The target is a putative pterin-4-alpha-carbinolamine dehydratase from Streptosporangiales.

Target sequence: MAGVKRPIGGSRASGNDDFGGIMTERLTDEEIDTALAALEGWRRDGHVLLKDVPITPDNYGWLSEAVHNEGASLGHQAGIERTGEGIRFRLSTPSAGGVTARDVELAAHIDQVLDGGALDRG

Starting nanobody, numbered sequentially along the chain: QVQLVESGGALVQPGGSLRLSCAASGFTFSINYMRWYRQAPGKEREWVAAISYNGGGTTYEDSVKGRFTISRDDARNTVYLQMNSLKPEDTAVYYCAAFTRRRRSDGGPPLYYSHWGQGTQVTVSS

All structures and outcomes here are computed predictions, not measurements.

## Trial 1: position 101

Binder R101, in CDR3, forms salt bridges with target E40 and D115 and touches A118. Is a colleague right to expect weaker binding from R to H at position 101?

No, predicted binding is comparable, and R101 stays. Histidine gives up both salt bridges but hydrogen-bonds to target D115 and the backbone of L114, G117 and L119, which may compensate.

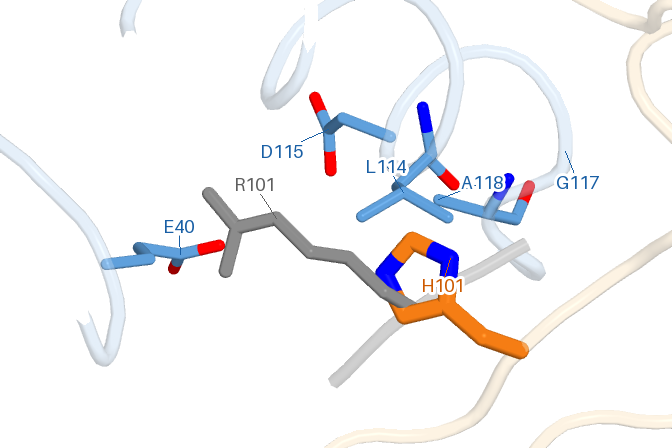
R (gray) to H (orange) at position 101, with target E40, L114, D115, G117 and A118 in blue. Dashes in these pictures mark polar contacts in a single prediction; the text follows the consensus of the predictions, so the two can differ.

## Trial 2: position 33

Binder Y33, in CDR1, rests against target W62, A66 and V113. What is the predicted outcome of Y to N at position 33?

A large reduction in binding, so Y33 stays. The variant cannot be placed reliably on the target. A small polar amide probably covers this hydrophobic patch poorly.

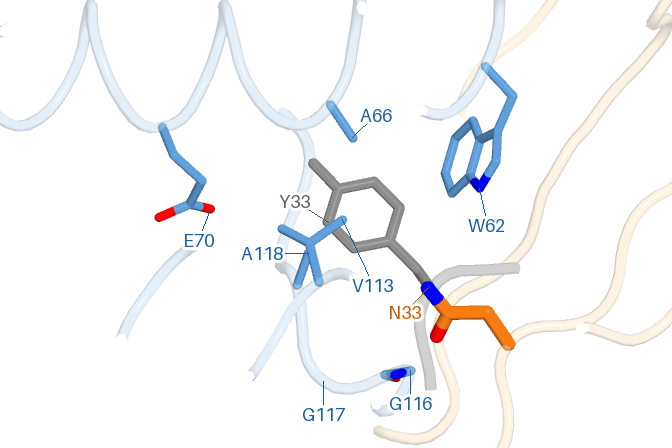
Y to N at position 33, with target residues including W62, A66 and V113.

## Trial 3: position 112

Binder Y112, in CDR3, hydrogen-bonds to target K51 and lies against V53 and L114. Is Y to E at position 112 enhancing, neutral or detrimental for predicted affinity?

Strongly detrimental, and Y112 is kept. No dependable bound arrangement emerges, plausibly because a charged carboxylate replaces an aromatic ring beside nonpolar side chains.

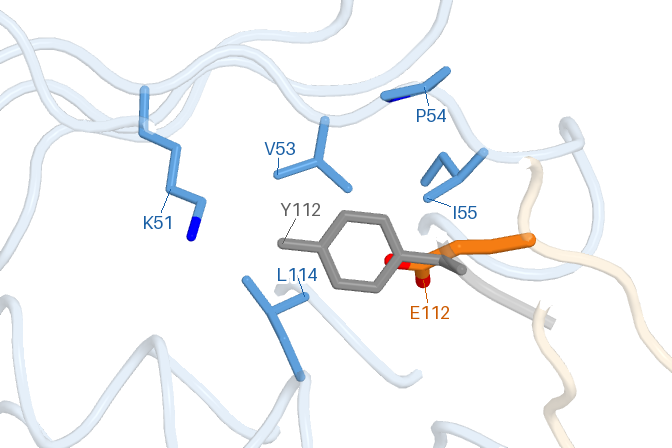
Y to E at position 112, with target K51, V53, P54, I55 and L114.

## Trial 4: position 33

Y to V at position 33 puts a small hydrophobic residue where the binder meets target W62, A66 and V113. Is the variant expected to gain or lose affinity?

To lose a great deal, so tyrosine remains. The binding geometry is uncertain, but hydrophobicity alone seems insufficient without the ring's reach and flat face.

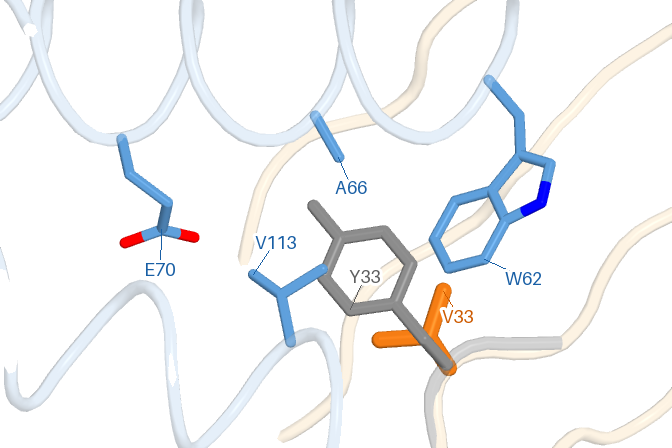
Y to V at position 33, laid onto the earlier design's pose, with target W62, A66, E70 and V113.

## Trial 5: position 31

Binder I31, in CDR1, sits against target G116 and G117. With I to K at position 31, is the predicted binding stronger or weaker than in the best design so far?

Stronger, and K31 is carried forward. Lysine only grazes target D115, G116 and G117, and binder Y37 loses its hydrogen bond to target W62. A positive charge near D115 may help, though such light contacts leave the cause unclear.

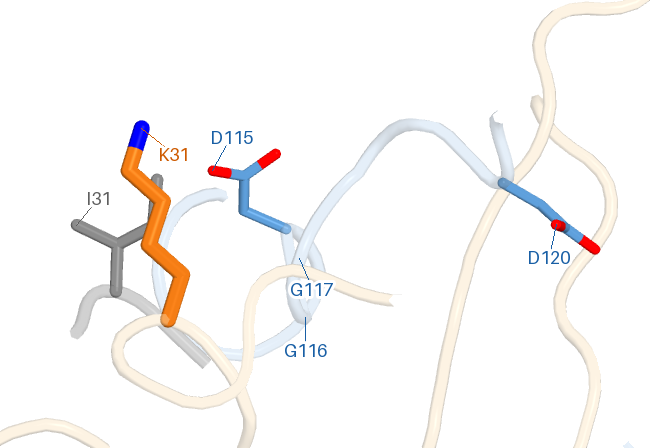
I to K at position 31, with target D115, G116, G117 and D120.

## Trial 6: position 99

Binder F99, in CDR3, nestles among target I55, N59, W62 and L114. Does F to R at position 99 make predicted binding less effective?

Yes, far less, and the mutation is dropped. No trustworthy complex is obtained. Burying a charge in these largely nonpolar surroundings is probably costly.

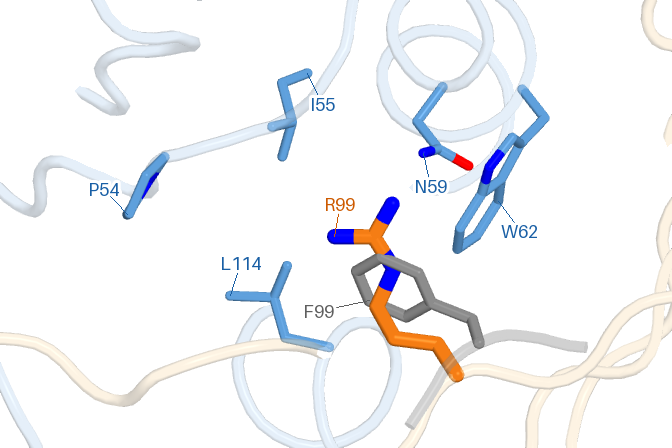
F to R at position 99, with target P54, I55, N59, W62 and L114.

## Trial 7: position 53

Binder Y53, in CDR2, touches and hydrogen-bonds to target Q112. Is it true, as a colleague suspects, that Y to F at position 53 weakens binding?

No, predicted binding is similar, so the mutation is not adopted. Phenylalanine still touches target Q112, and binder Y37 regains its bond to target W62. The tyrosine hydroxyl at position 53 appears dispensable.

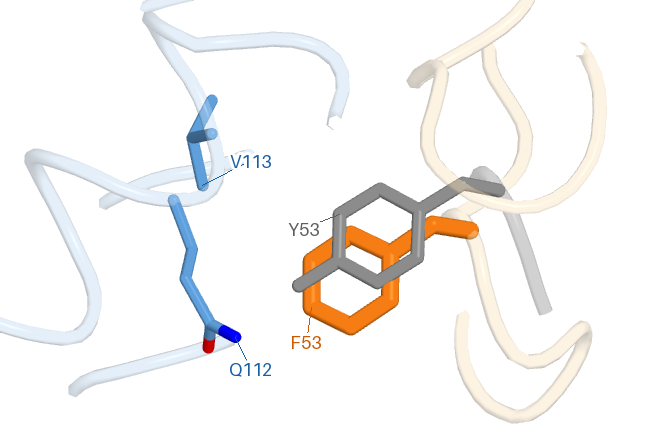
Y to F at position 53, with target Q112 and V113.

## Trial 8: position 110

Binder P110, in CDR3, leans on target E40. What does P to A at position 110 do to binding?

No meaningful shift is predicted, and P110 stays. Alanine just brushes target E40 and P54. Binder T100 gains contact with target L119, while binder R101 loses packing against target D115. The proline's contact seems to contribute little.

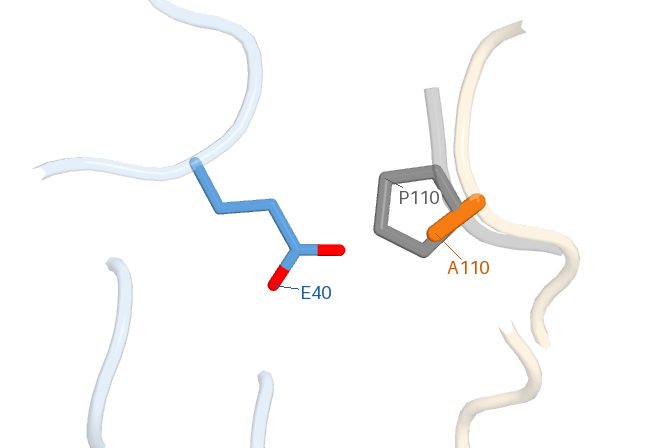
P to A at position 110, with target E40.

## Trial 9: position 33

Y to S at position 33 keeps a hydroxyl but removes the binder's ring from target W62, A66 and V113. Is the computed effect on affinity enhancing, neutral or detrimental?

Severely detrimental, so Y33 is retained. The variant has no reliable placement, and its hydroxyl apparently cannot make up for the missing aromatic surface.

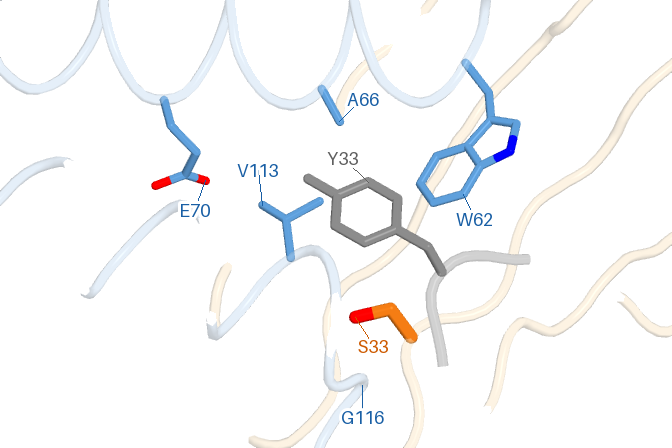
Y to S at position 33, with target W62, A66, E70, V113 and G116.

## Trial 10: position 57

Binder G57, in CDR2, has no consistent contact with the target. Is G to R at position 57 likely to gain or lose affinity?

A gain is predicted, and R57 is carried forward. Arginine lies along target N69 and E70, forming a salt bridge with E70 and a hydrogen bond with S73. Binder K31, Y37 and R101 also gain hydrogen bonds. Reaching farther along the target helix probably explains the benefit.

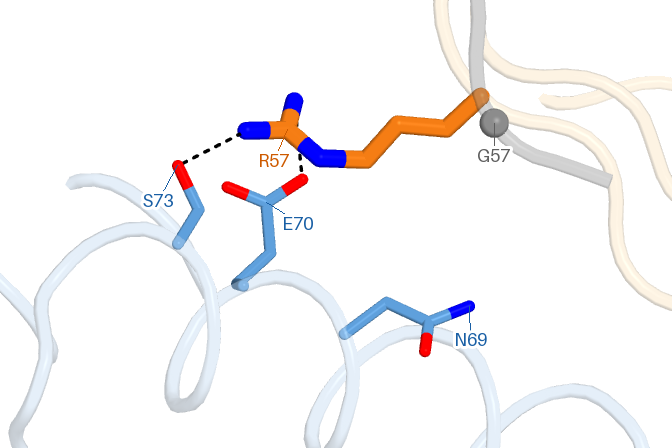
G to R at position 57, with target N69, E70 and S73.

## Trial 11: position 53

Y to G at position 53 removes the binder side chain that touches and hydrogen-bonds to target Q112. Which describes the variant better, a stronger binder than the best design so far or a weaker one?

A stronger one, as modelled, and G53 is adopted. Glycine makes no lasting target contact, and binder K31 loses a backbone hydrogen bond to target G116. The contacts do not explain the gain, though removing the ring may let the loop settle more comfortably.

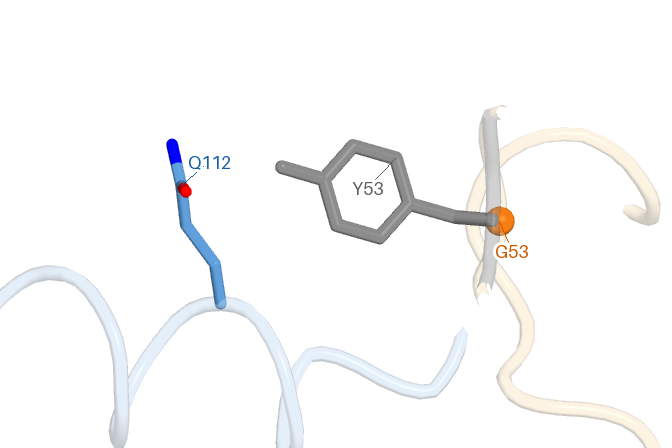
Y to G at position 53, with target Q112.

## Trial 12: position 112

Binder Y112 now contacts target V53, P54 and L114 and hydrogen-bonds to K51. Does Y to N at position 112 render the binder less effective?

Yes, predicted binding falls sharply, and Y112 stays. The binder shifts on the target, with asparagine merely skimming target A118, R121 and G122. Together with the glutamate result, this suggests that the large ring anchors CDR3.

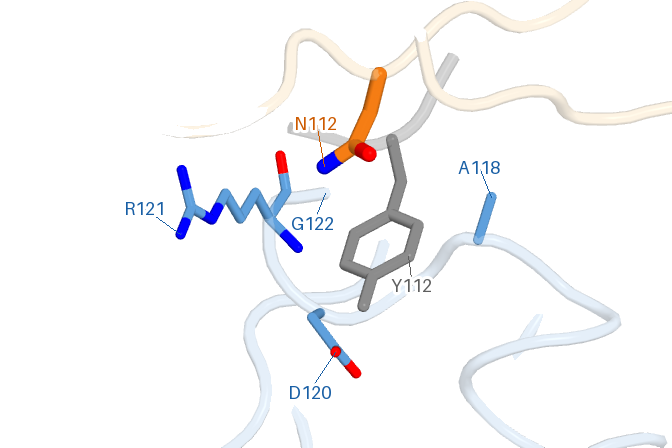
Y to N at position 112, the old binder laid onto the new pose, with target A118, D120, R121 and G122.

## Trial 13: position 57

Binder R57 has a salt bridge to target E70 and a hydrogen bond to S73. What is the binding outcome of R to T at position 57?

A predicted reduction, so arginine remains. Threonine touches only target N69, presumably lacking the length and charge to engage E70 and S73.

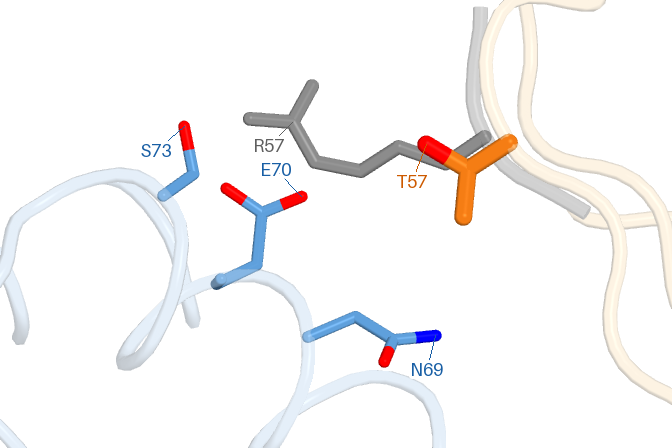
R to T at position 57, with target N69, E70 and S73.

## Trial 14: position 33

Y to M at position 33 swaps the binder's ring, which meets target W62, A66 and V113, for a flexible nonpolar chain. Would you classify this as enhancing, neutral or detrimental?

Highly detrimental to predicted affinity, and Y33 stays. Of those three partners, methionine keeps only W62. With asparagine, valine and serine also faring badly, the patch appears to need a broad, rigid ring.

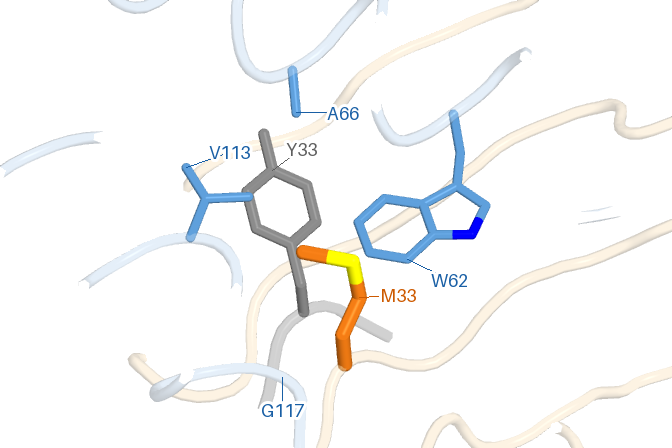
Y to M at position 33, with target W62, A66, V113 and G117.

## Trial 15: position 99

Binder F99 now presses against target I55, W62 and L114. Should F to L at position 99 be expected to gain or lose affinity?

It is expected to gain, and L99 is carried forward. Leucine contacts target W62 and A118, and its backbone hydrogen-bonds to that of L119. Binder A50, P109 and Y112 gain contacts, although salt bridges from binder K31 to target D115 and binder R101 to target E40 disappear. A smaller side chain that is still hydrophobic may let the surfaces fit better.

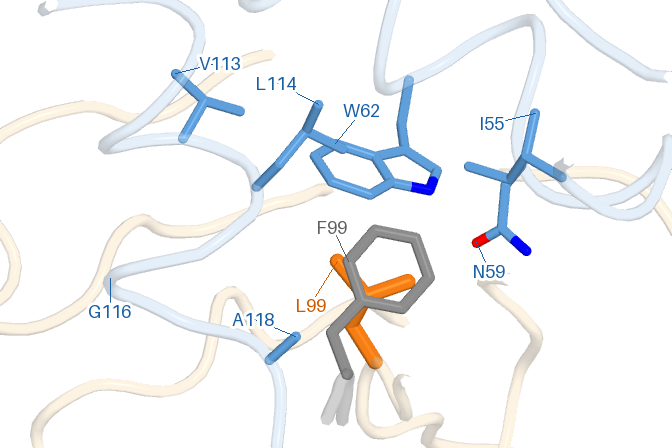
F to L at position 99, with target residues including I55, W62, L114 and A118.

## Trial 16: position 113

Binder Y113, in CDR3, rests on target T56. Does Y to S at position 113 give a stronger or weaker binder than the best design so far?

Neither, as predicted binding is about equal, and Y113 stays. Serine makes only glancing contact with target T56 and N59, so this ring seems to add little.

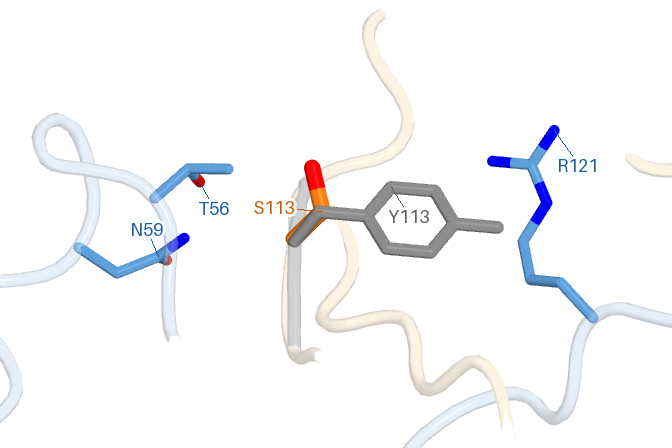
Y to S at position 113, with target T56, N59 and R121.

## Trial 17: position 31

Binder K31 now lightly touches target G116 and G117. Does K to I at position 31, restoring the starting residue, make binding less effective?

No, it is predicted to be about equally effective, and K31 stays. Isoleucine sits against target G116, and binder R101 gains contact with target L119. Lysine's earlier advantage may have depended on target D115, which it no longer engages.

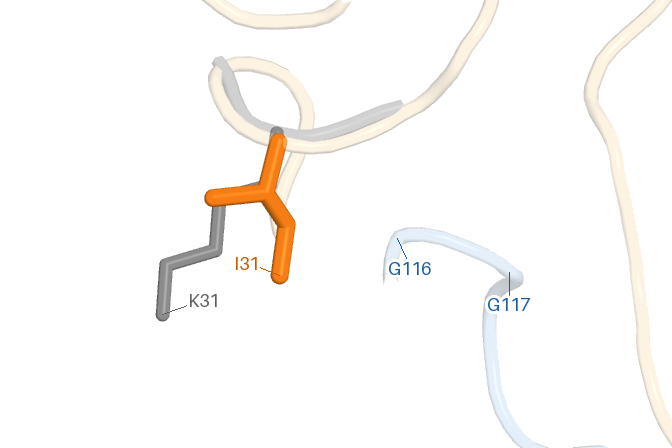
K to I at position 31, with target G116 and G117.

## The best design overall

The best design carries I to K at position 31, Y to G at position 53, G to R at position 57 and F to L at position 99. It ranks far above the start in predicted binding, and its interface is modelled with confidence.

Final sequence: QVQLVESGGALVQPGGSLRLSCAASGFTFSKNYMRWYRQAPGKEREWVAAISGNGGRTTYEDSVKGRFTISRDDARNTVYLQMNSLKPEDTAVYYCAALTRRRRSDGGPPLYYSHWGQGTQVTVSS

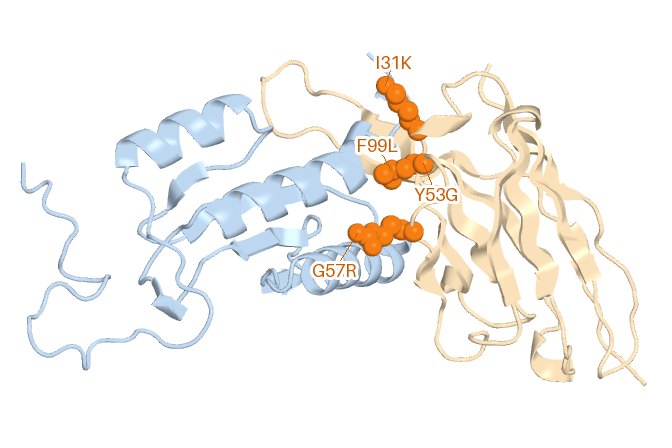
The final complex, with the target pale blue, the binder pale orange and side chains that differ from the start as orange spheres.

## What this target wants from a binder

The predictions favor hydrophobic cover around target W62, with tyrosine at binder position 33 and leucine in preference to phenylalanine at 99. They also favor tyrosine at 112, which finally lies against target V53, I55, L114 and A118. Binder R35, Y37 and W47 contact the helix bearing W62 too, but are untested.

At the edges, the predictions favor a long, positive arginine at binder position 57, reaching target E70 and S73, and glycine over an aromatic ring at 53. Lysine at 31 helps in only one of the two settings compared, while positions 101, 110 and 113 tolerate the substitutions tried.

They argue against replacing the binder's rings at 33 and 112 with smaller or nonaromatic side chains, placing a positive charge at 99, or trading the arginine at 57 for a short, neutral residue.